# Side-chain replacements in a minibinder for a DUF302 protein

The binder covers a patch of its target where β-strands meet short helices and their connecting loops. This surface mixes hydrophobic side chains with exposed backbone groups and has charged residues at its edges. The target is a DUF302 domain-containing protein from Prolixibacter bellariivorans, and the binder is a 63-residue helical miniprotein.

Target sequence: MEFYLAKTLTDTSFEVALDKVTSALKDQGFGVITEIDVKDTLKKKIDVDFRKYKILGACNPALAHQALESNDKIGIMLPCNVVVQETPEGKIEVSTVNPMEAMKPVATPELEQFAGKVTQHLQSVLDVL

Starting binder: SNMTLLDRWQALIDRYADGEITIEELKREMLREAPPRFQRYVRFQWPVWALKMEKLREARAAS

Here is the predicted structure of the unmutated complex.
Amino acid sequence: MEFYLAKTLTDTSFEVALDKVTSALKDQGFGVITEIDVKDTLKKKIDVDFRKYKILGACNPALAHQALESNDKIGIMLPCNVVVQETPEGKIEVSTVNPMEAMKPVATPELEQFAGKVTQHLQSVLDVL
Amino acid sequence: SNMTLLDRWQALIDRYADGEITIEELKREMLREAPPRFQRYVRFQWPVWALKMEKLREARAAS
């Protein structure tokens, strides 16, 4: 099982895909609490022209609260990243963490249940894109 | 010891927040503590985690 989930979108633009991802996340209870515009950052910081690439930090507050009650240090692993990019081949790809696989080294039974719920929600986001 | 990975990571983050190590040193040490298969996950998450860590240090310095 891969440590991340990904989907290549067809017949869309980067900007349209961003809007769809944000809306799908919201429908699954995830808010985007931070953004990193990698293209803009690289241009501003080191004067490099990079492809369209944005990292969204997404959080589902109800699930996060449940996890934090289990282990207060799980906050180190929050939020979940969702990446929207125009690939080098010119396609639009959305990728995100697969917590079910990623948390195995640190998982307790309670955290495994949390990771499963988050993975299911993130897969549902990708499924509607 | 019997400390969990998250306990060891929290100790590193505290050192970062106190100004004892840089953000680059924090990344390196957190990766070194992580099992190999977990390191790809850490690298994937790092950009947003680093921003969070930087905000933590800024907040601590302001208090």
């Amino acid at each position: 099982m891969e440590f991340y989930l990904a989907k290549t979108l067809t017949d869309t633009s980067f900007e349209v895909a961003l809007d769809k991802v944000t809306s799908a996340l919201k429908d699954q209870g995830f808010g985007v609490i931070t953004e990193i515009d990698v293209k803009d950052t690289l241009k501003k910081k080191i004067d490099v022209d990079f492809r369209k690439y944005k990292i969204l930090g997404a959080c589902n507050p109800a699930l996060a609260h449940q996890a934090l009650e289990s282990n207060d240090k799980i906050g180190i692993m929050l939020p979940c990243n969702v990446v929207v990019q125009e690939t080098p081949e010119g396609k639009i790809e959305v990728s995100t963490v697969n917590p079910m696989e990623a948390m195995k080294p640190v998982a307790t039974p309670e955290l495994e249940q949390f990771a499963g719920k988050v993975t299911q929600h993130l897969q549902s986001v990708l499924d509607v894109l | 010891s019997n400390m969990t990975l998250l306990d060891r990571w929290q100790a590193l983050i505290d050192r970062y927040a106190d100004g004892e190590i840089t953000i680059e040193e924090l990344k390196r040490e957190m990766l070194r503590e992580a099992p190999p298969r977990f390191q790809r996950y850490v690298r994937f998450q790092w950009p947003v985690w680093a921003l969070k860590m930087e905000k933590l240090r800024e907040a601590r310095a302001a208090s």

The binder's first helix lies against target K73, I74, I76 and M77. Its third helix runs from target A102 and V106, past V97 and N81, to T34 and I55. Every structure and every change in binding described here comes from computation, not from measurement. Each trial makes replacements in the running best and is compared with it.

## Trial 1: F44I

F44I is predicted to destabilize the complex greatly. Binder F44, in the third helix, rests against target N81, V83, T96 and V97, and its backbone hydrogen-bonds to N81. The variant has no reliable docked structure. Isoleucine is also hydrophobic, but probably cannot cover this stretch of sheet as a broad ring does.

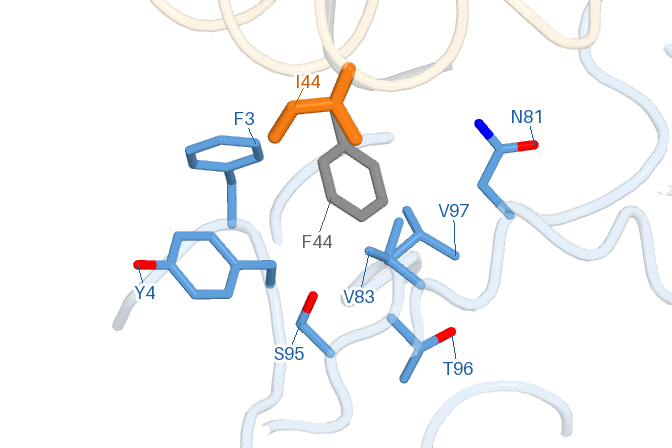
F44I laid onto the earlier design's pose near target N81, V83, T96 and V97, with the old side chain gray, the new one orange and target residues blue. In every panel, a dashed line is a polar contact in that particular model; the discussion ignores those that don't recur across predictions.

## Trial 2: Y41E

With Y41E, the design is expected to be a much weaker binder. Binder Y41 lies against target M77, V97 and A102, all nonpolar. No dependable pose emerges with glutamate, which would remove the ring and put a charge where shedding water is likely to be costly.

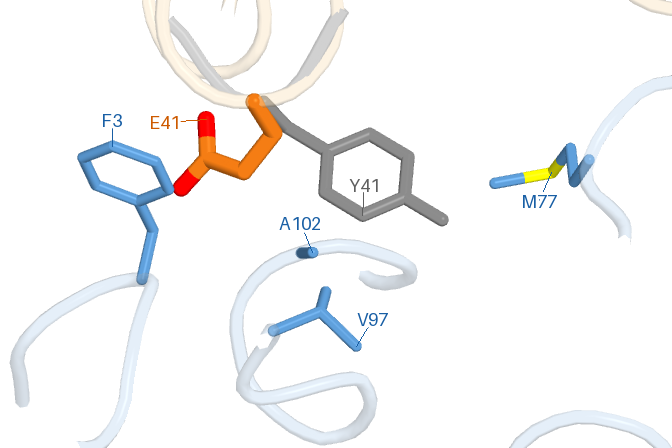
Y41E laid onto the earlier design's pose, with target F3, M77, V97 and A102.

## Trial 3: K52M

K52M brings a large predicted loss of stability. Near the far end of the third helix, binder K52 hydrogen-bonds to the backbone of target G75, I76 and L78. Methionine has similar reach but cannot donate to those carbonyls, which may be why the variant cannot be placed with confidence.

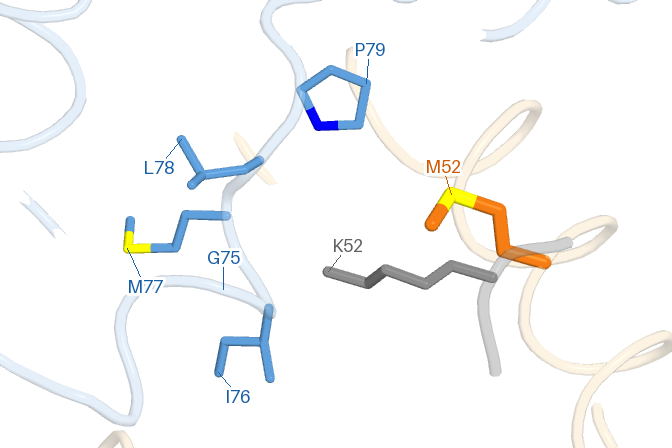
K52M beside target G75, I76 and L78.

## Trial 4: Y41I and P47I

Together, Y41I and P47I are predicted to destabilize the complex severely, and the binding pose becomes uncertain. The pair removes the binder's ring from target M77, V97 and A102, and the proline that touches target I55. Both sites stay hydrophobic, which suggests that shape matters, though either replacement could be responsible.

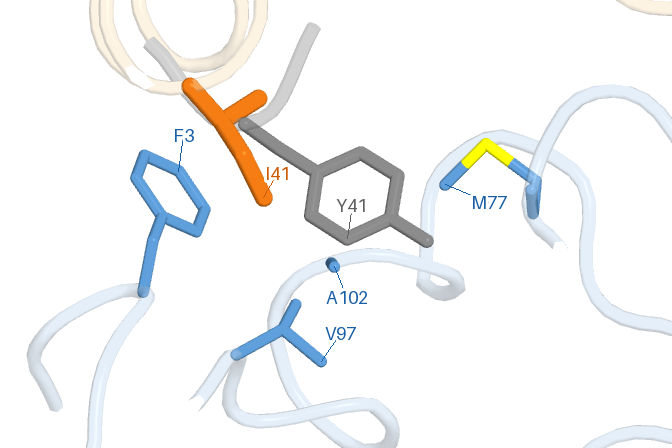
Y41I with target F3, M77, V97 and A102.

## Trial 5: F38I

A much weaker binder is expected from F38I. Binder F38, early in the third helix, contacts target M77, A102, P105 and V106. The isoleucine variant has no trustworthy pose. Its side chain branches right next to the backbone, which may fit poorly here or make the helix less favorable.

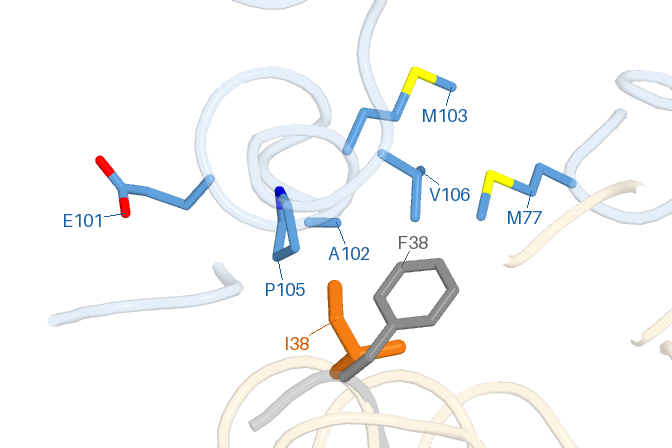
F38I among target M77, A102, P105 and V106.

## Trial 6: P47M

P47M is predicted to destabilize the complex. Binder P47 touches target I55, whereas the longer methionine reaches target V38 instead. Elsewhere, binder L6 gains contact with target V106 and binder R40 forms a salt bridge with target E2. However, binder Q10, Q45 and V48 lose their contacts with target I76, C80 and T34, respectively. The binder seems to shift at a net cost, so the starting design remains the running best.

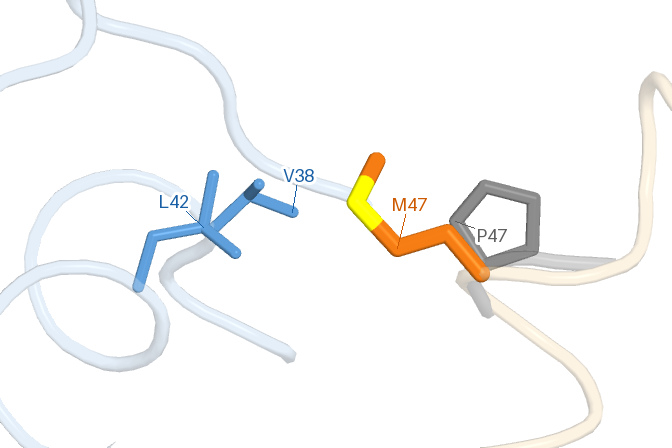
P47M near target V38 and L42, with the old binder laid onto the new pose.

## Trial 7: R40M and Q45L

Combining R40M with Q45L gives what is expected to be a far weaker binder, with no convincing pose. Binder R40 leans on target F3, while binder Q45 touches target C80 and N81 and hydrogen-bonds to the backbone of P79 and N81. Leucine cannot make those side-chain bonds. That is a plausible cause, although the loss of arginine may contribute.

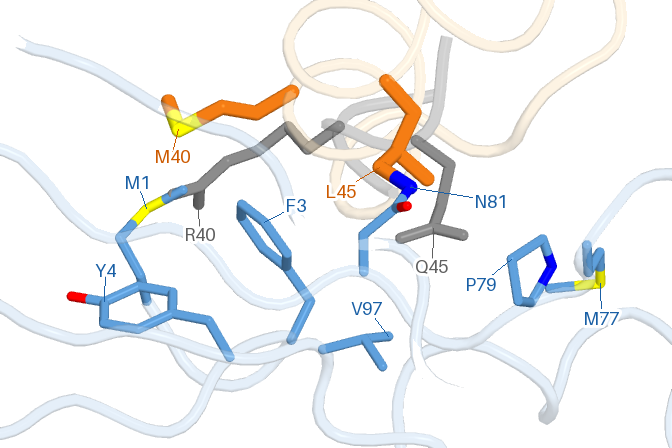
R40M and Q45L with target F3, P79, N81 and V97.

## Trial 8: W49L

The predicted complex is greatly destabilized by W49L. Binder W49 lies against target I76 and M77 and hydrogen-bonds to the M77 backbone. Leucine offers less surface and lacks the indole NH. Either deficit could explain why no reliable pose is found.

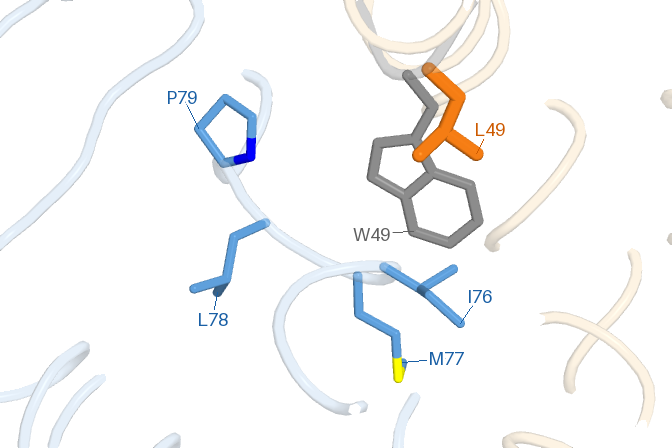
W49L laid onto the earlier design's pose, with target I76, M77, L78 and P79.

## Trial 9: F38M

F38M is predicted to stabilize the complex greatly and becomes the running best. Where the binder's phenylalanine touches target M77, A102, P105 and V106, methionine keeps only V106. Neighboring binder R37 gains contact with target P105.

The contacts alone do not explain so large a gain. A flexible, unbranched side chain may let the helix settle more comfortably than either phenylalanine or isoleucine allows.

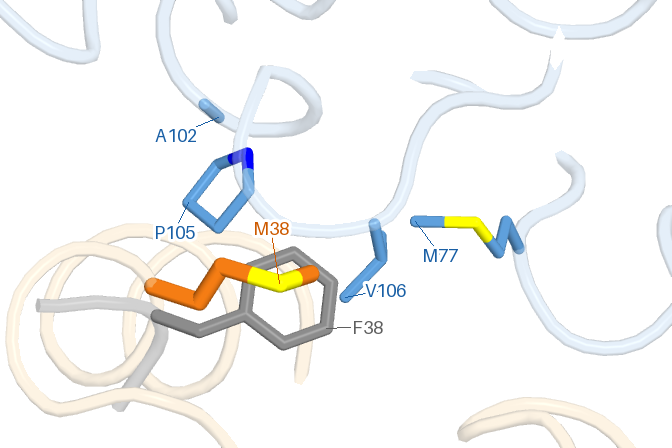
F38M with target M77, A102, P105 and V106.

## Trial 10: L51K and K52F

The pair L51K and K52F is expected to make a much weaker binder, and its placement is unresolved. In the running best, binder L51 touches target I36 and binder K52 bonds to the backbone of target G75, I76 and L78. The replacements put a charge by a hydrophobic residue and a nonpolar ring by carbonyls. The result agrees with K52M but says little about position 51 alone.

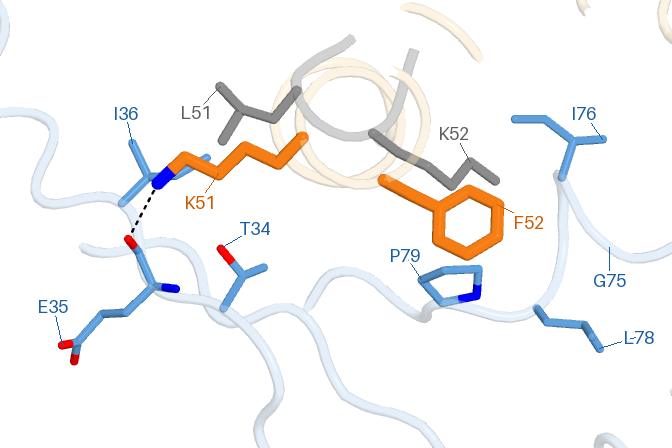
L51K and K52F with target I36, G75, I76 and L78.

## Trial 11: Q10E and Y41K

Q10E with Y41K is predicted to destabilize the complex heavily, leaving no credible pose. Binder Q10, in the first helix, contacts target K73 and I76, and binder Y41 now touches target F3 as well as M77, V97 and A102. Glutamate might pair with K73, but lysine brings a charge to a nonpolar site. Position 41 is the likelier cause, given Y41E, though it is not isolated here.

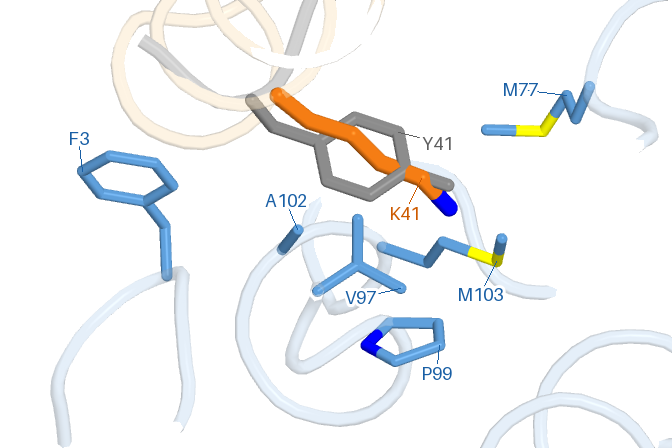
Y41K laid onto the earlier design's pose, with target F3, M77, V97 and A102.

## Trial 12: R37K and Q45N

A far weaker binder is expected when R37K accompanies Q45N. Lysine keeps the salt bridge from binder position 37 to target E101 but loses contact with P105. Asparagine at binder position 45 still hydrogen-bonds to target N81, but loses the bond to the P79 backbone and the contacts with C80 and V97. Both replacements preserve chemistry while shortening the side chain, so reach appears to matter at one or both sites.

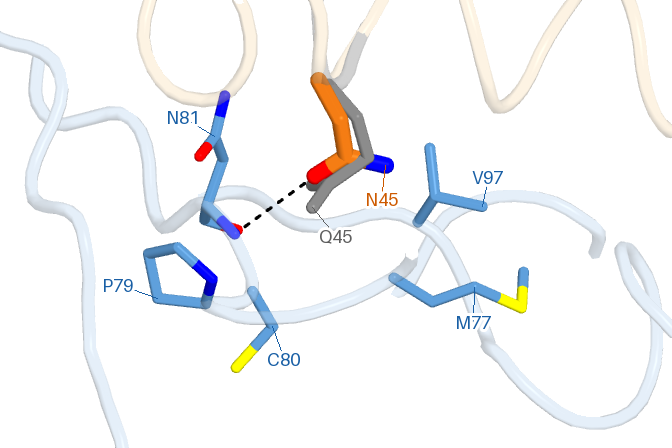
Q45N with target P79, C80, N81 and V97.

## Trial 13: Q10Y and V48T

Q10Y and V48T together are predicted to stabilize the complex, and both join F38M in the running best. Binder Y10 contacts target K73 and I76, as glutamine does, but offers them a broader face. Binder T48 keeps valine's contacts with target T34, P79 and N81, loses G57, and adds a hydrogen bond to N81. Binder W49 also loses contact with target I76.

Threonine adds a hydroxyl with little change in size, which may suit this partly polar site. Neither replacement is tested alone, so the gain belongs to the pair.

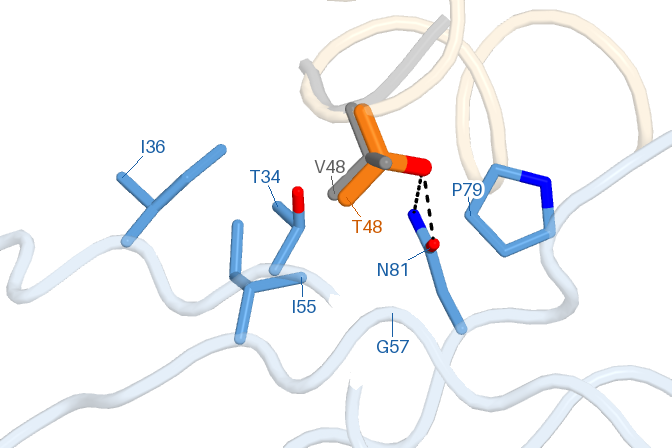
V48T with target T34, G57, P79 and N81.

## Trial 14: D7V

With D7V, the predicted stability of the complex falls sharply. Binder D7, in the first helix, forms a salt bridge with target K73, and valine keeps the contact without the charge pairing. Binder L6 also loses target I74, and the salt bridge between binder R40 and target E2 disappears. The aspartate may therefore help to position the binder as a whole.

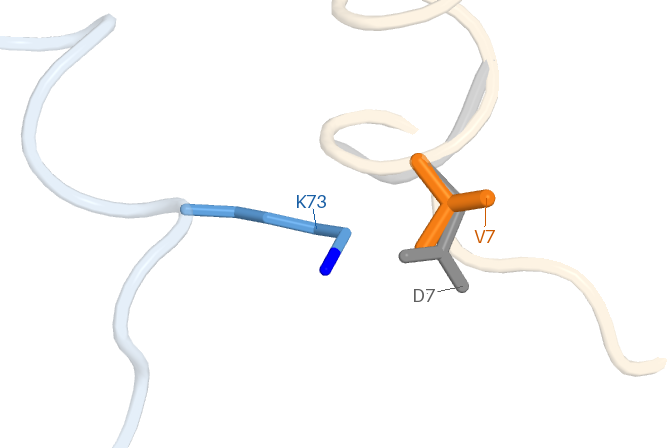
D7V beside target K73.

## Trial 15: T48I

T48I is expected to yield a much weaker binder, and no dependable pose is found. Binder T48 sits among target T34, P79 and N81 and hydrogen-bonds to N81. Isoleucine cannot make that bond, but neither can valine, which docks well in earlier designs. Crowding by the extra carbon is thus the more likely explanation.

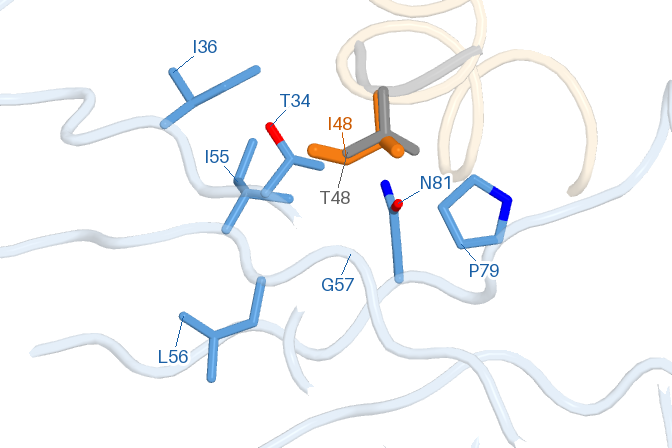
T48I with target T34, G57, P79 and N81.

## Trial 16: R40Q and Q45S

Pairing R40Q with Q45S is predicted to destabilize the complex greatly, leaving its geometry uncertain. Binder R40 touches target F3 and forms a salt bridge with E2, which neutral glutamine cannot do. Serine is probably too short to match binder Q45's bonds to the backbone of target P79 and N81. The two effects cannot be separated.

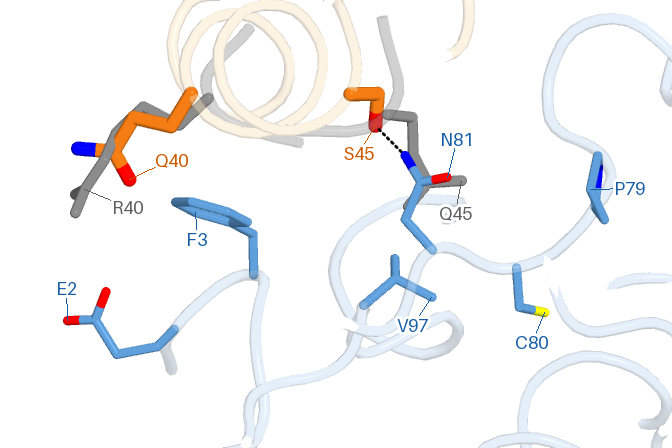
R40Q and Q45S with target E2, F3, P79 and N81.

## Trial 17: P35F and Y41M

The design carrying P35F and Y41M is expected to be a far weaker binder and has no reliable pose. Binder P35, in the loop before the third helix, touches target P105 and V106. Binder Y41 spans target F3, M77, V97, P99 and A102. Phenylalanine may disturb the loop, methionine may fill the tyrosine's site poorly, or both may happen.

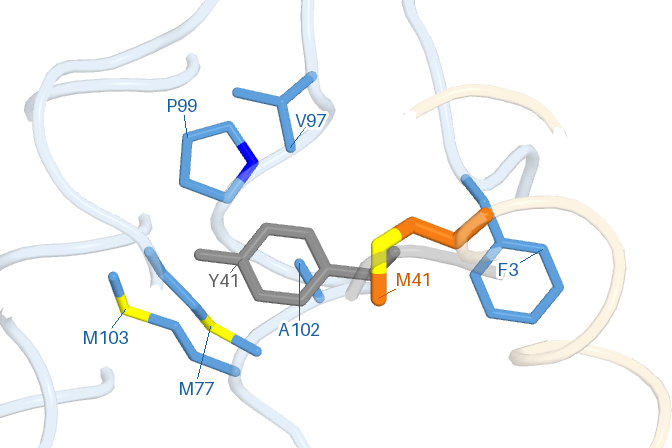
Y41M with target F3, M77, V97, P99 and A102.

## The resulting design

The best design overall comes from trial 13 and carries Q10Y, F38M and V48T. It has a confidently modelled interface and is expected to be a much stronger binder than the starting design.

Final binder: SNMTLLDRWYALIDRYADGEITIEELKREMLREAPPRMQRYVRFQWPTWALKMEKLREARAAS

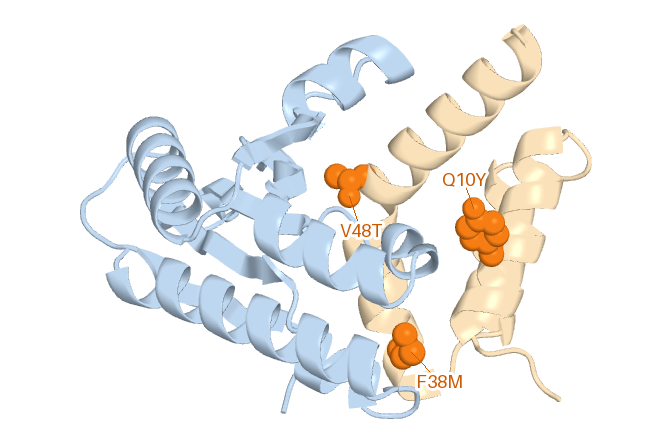
The whole final complex, with the target pale blue, the binder pale orange and the side chains that differ from the start as orange spheres.

## What this target wants from a binder

The predictions favor a helix that presents large aromatic side chains to the target's hydrophobic surface. Binder Y41 covers the area around target M77, V97 and A102, F44 covers the sheet at V83, T96 and V97, and W49 lies on M77. Smaller aliphatic residues are disfavored at 44 and 49, and a negative charge at 41.

They also favor hydrogen-bond donors that reach the target's exposed backbone from G75 to N81. Binder K52 and Q45 supply these, as does W49, which bonds to the P79 backbone in the final design. The case for lysine is more direct, because Q45 is only ever replaced alongside another residue. At the edge, binder D7 is favored opposite target K73. The salt bridges from binder R37 and R40 to target E101 and E2 are reasonable to keep, though neither is tested alone.

Elsewhere, the predictions favor fit over bulk. Binder position 38 prefers flexible methionine to phenylalanine or isoleucine, and position 47 prefers proline to methionine. Position 48 takes a small residue, with threonine favored in combination with Y10, while isoleucine is best avoided there. Above all, the predictions argue against trading a salt bridge or a bond to the target's backbone for a merely hydrophobic contact.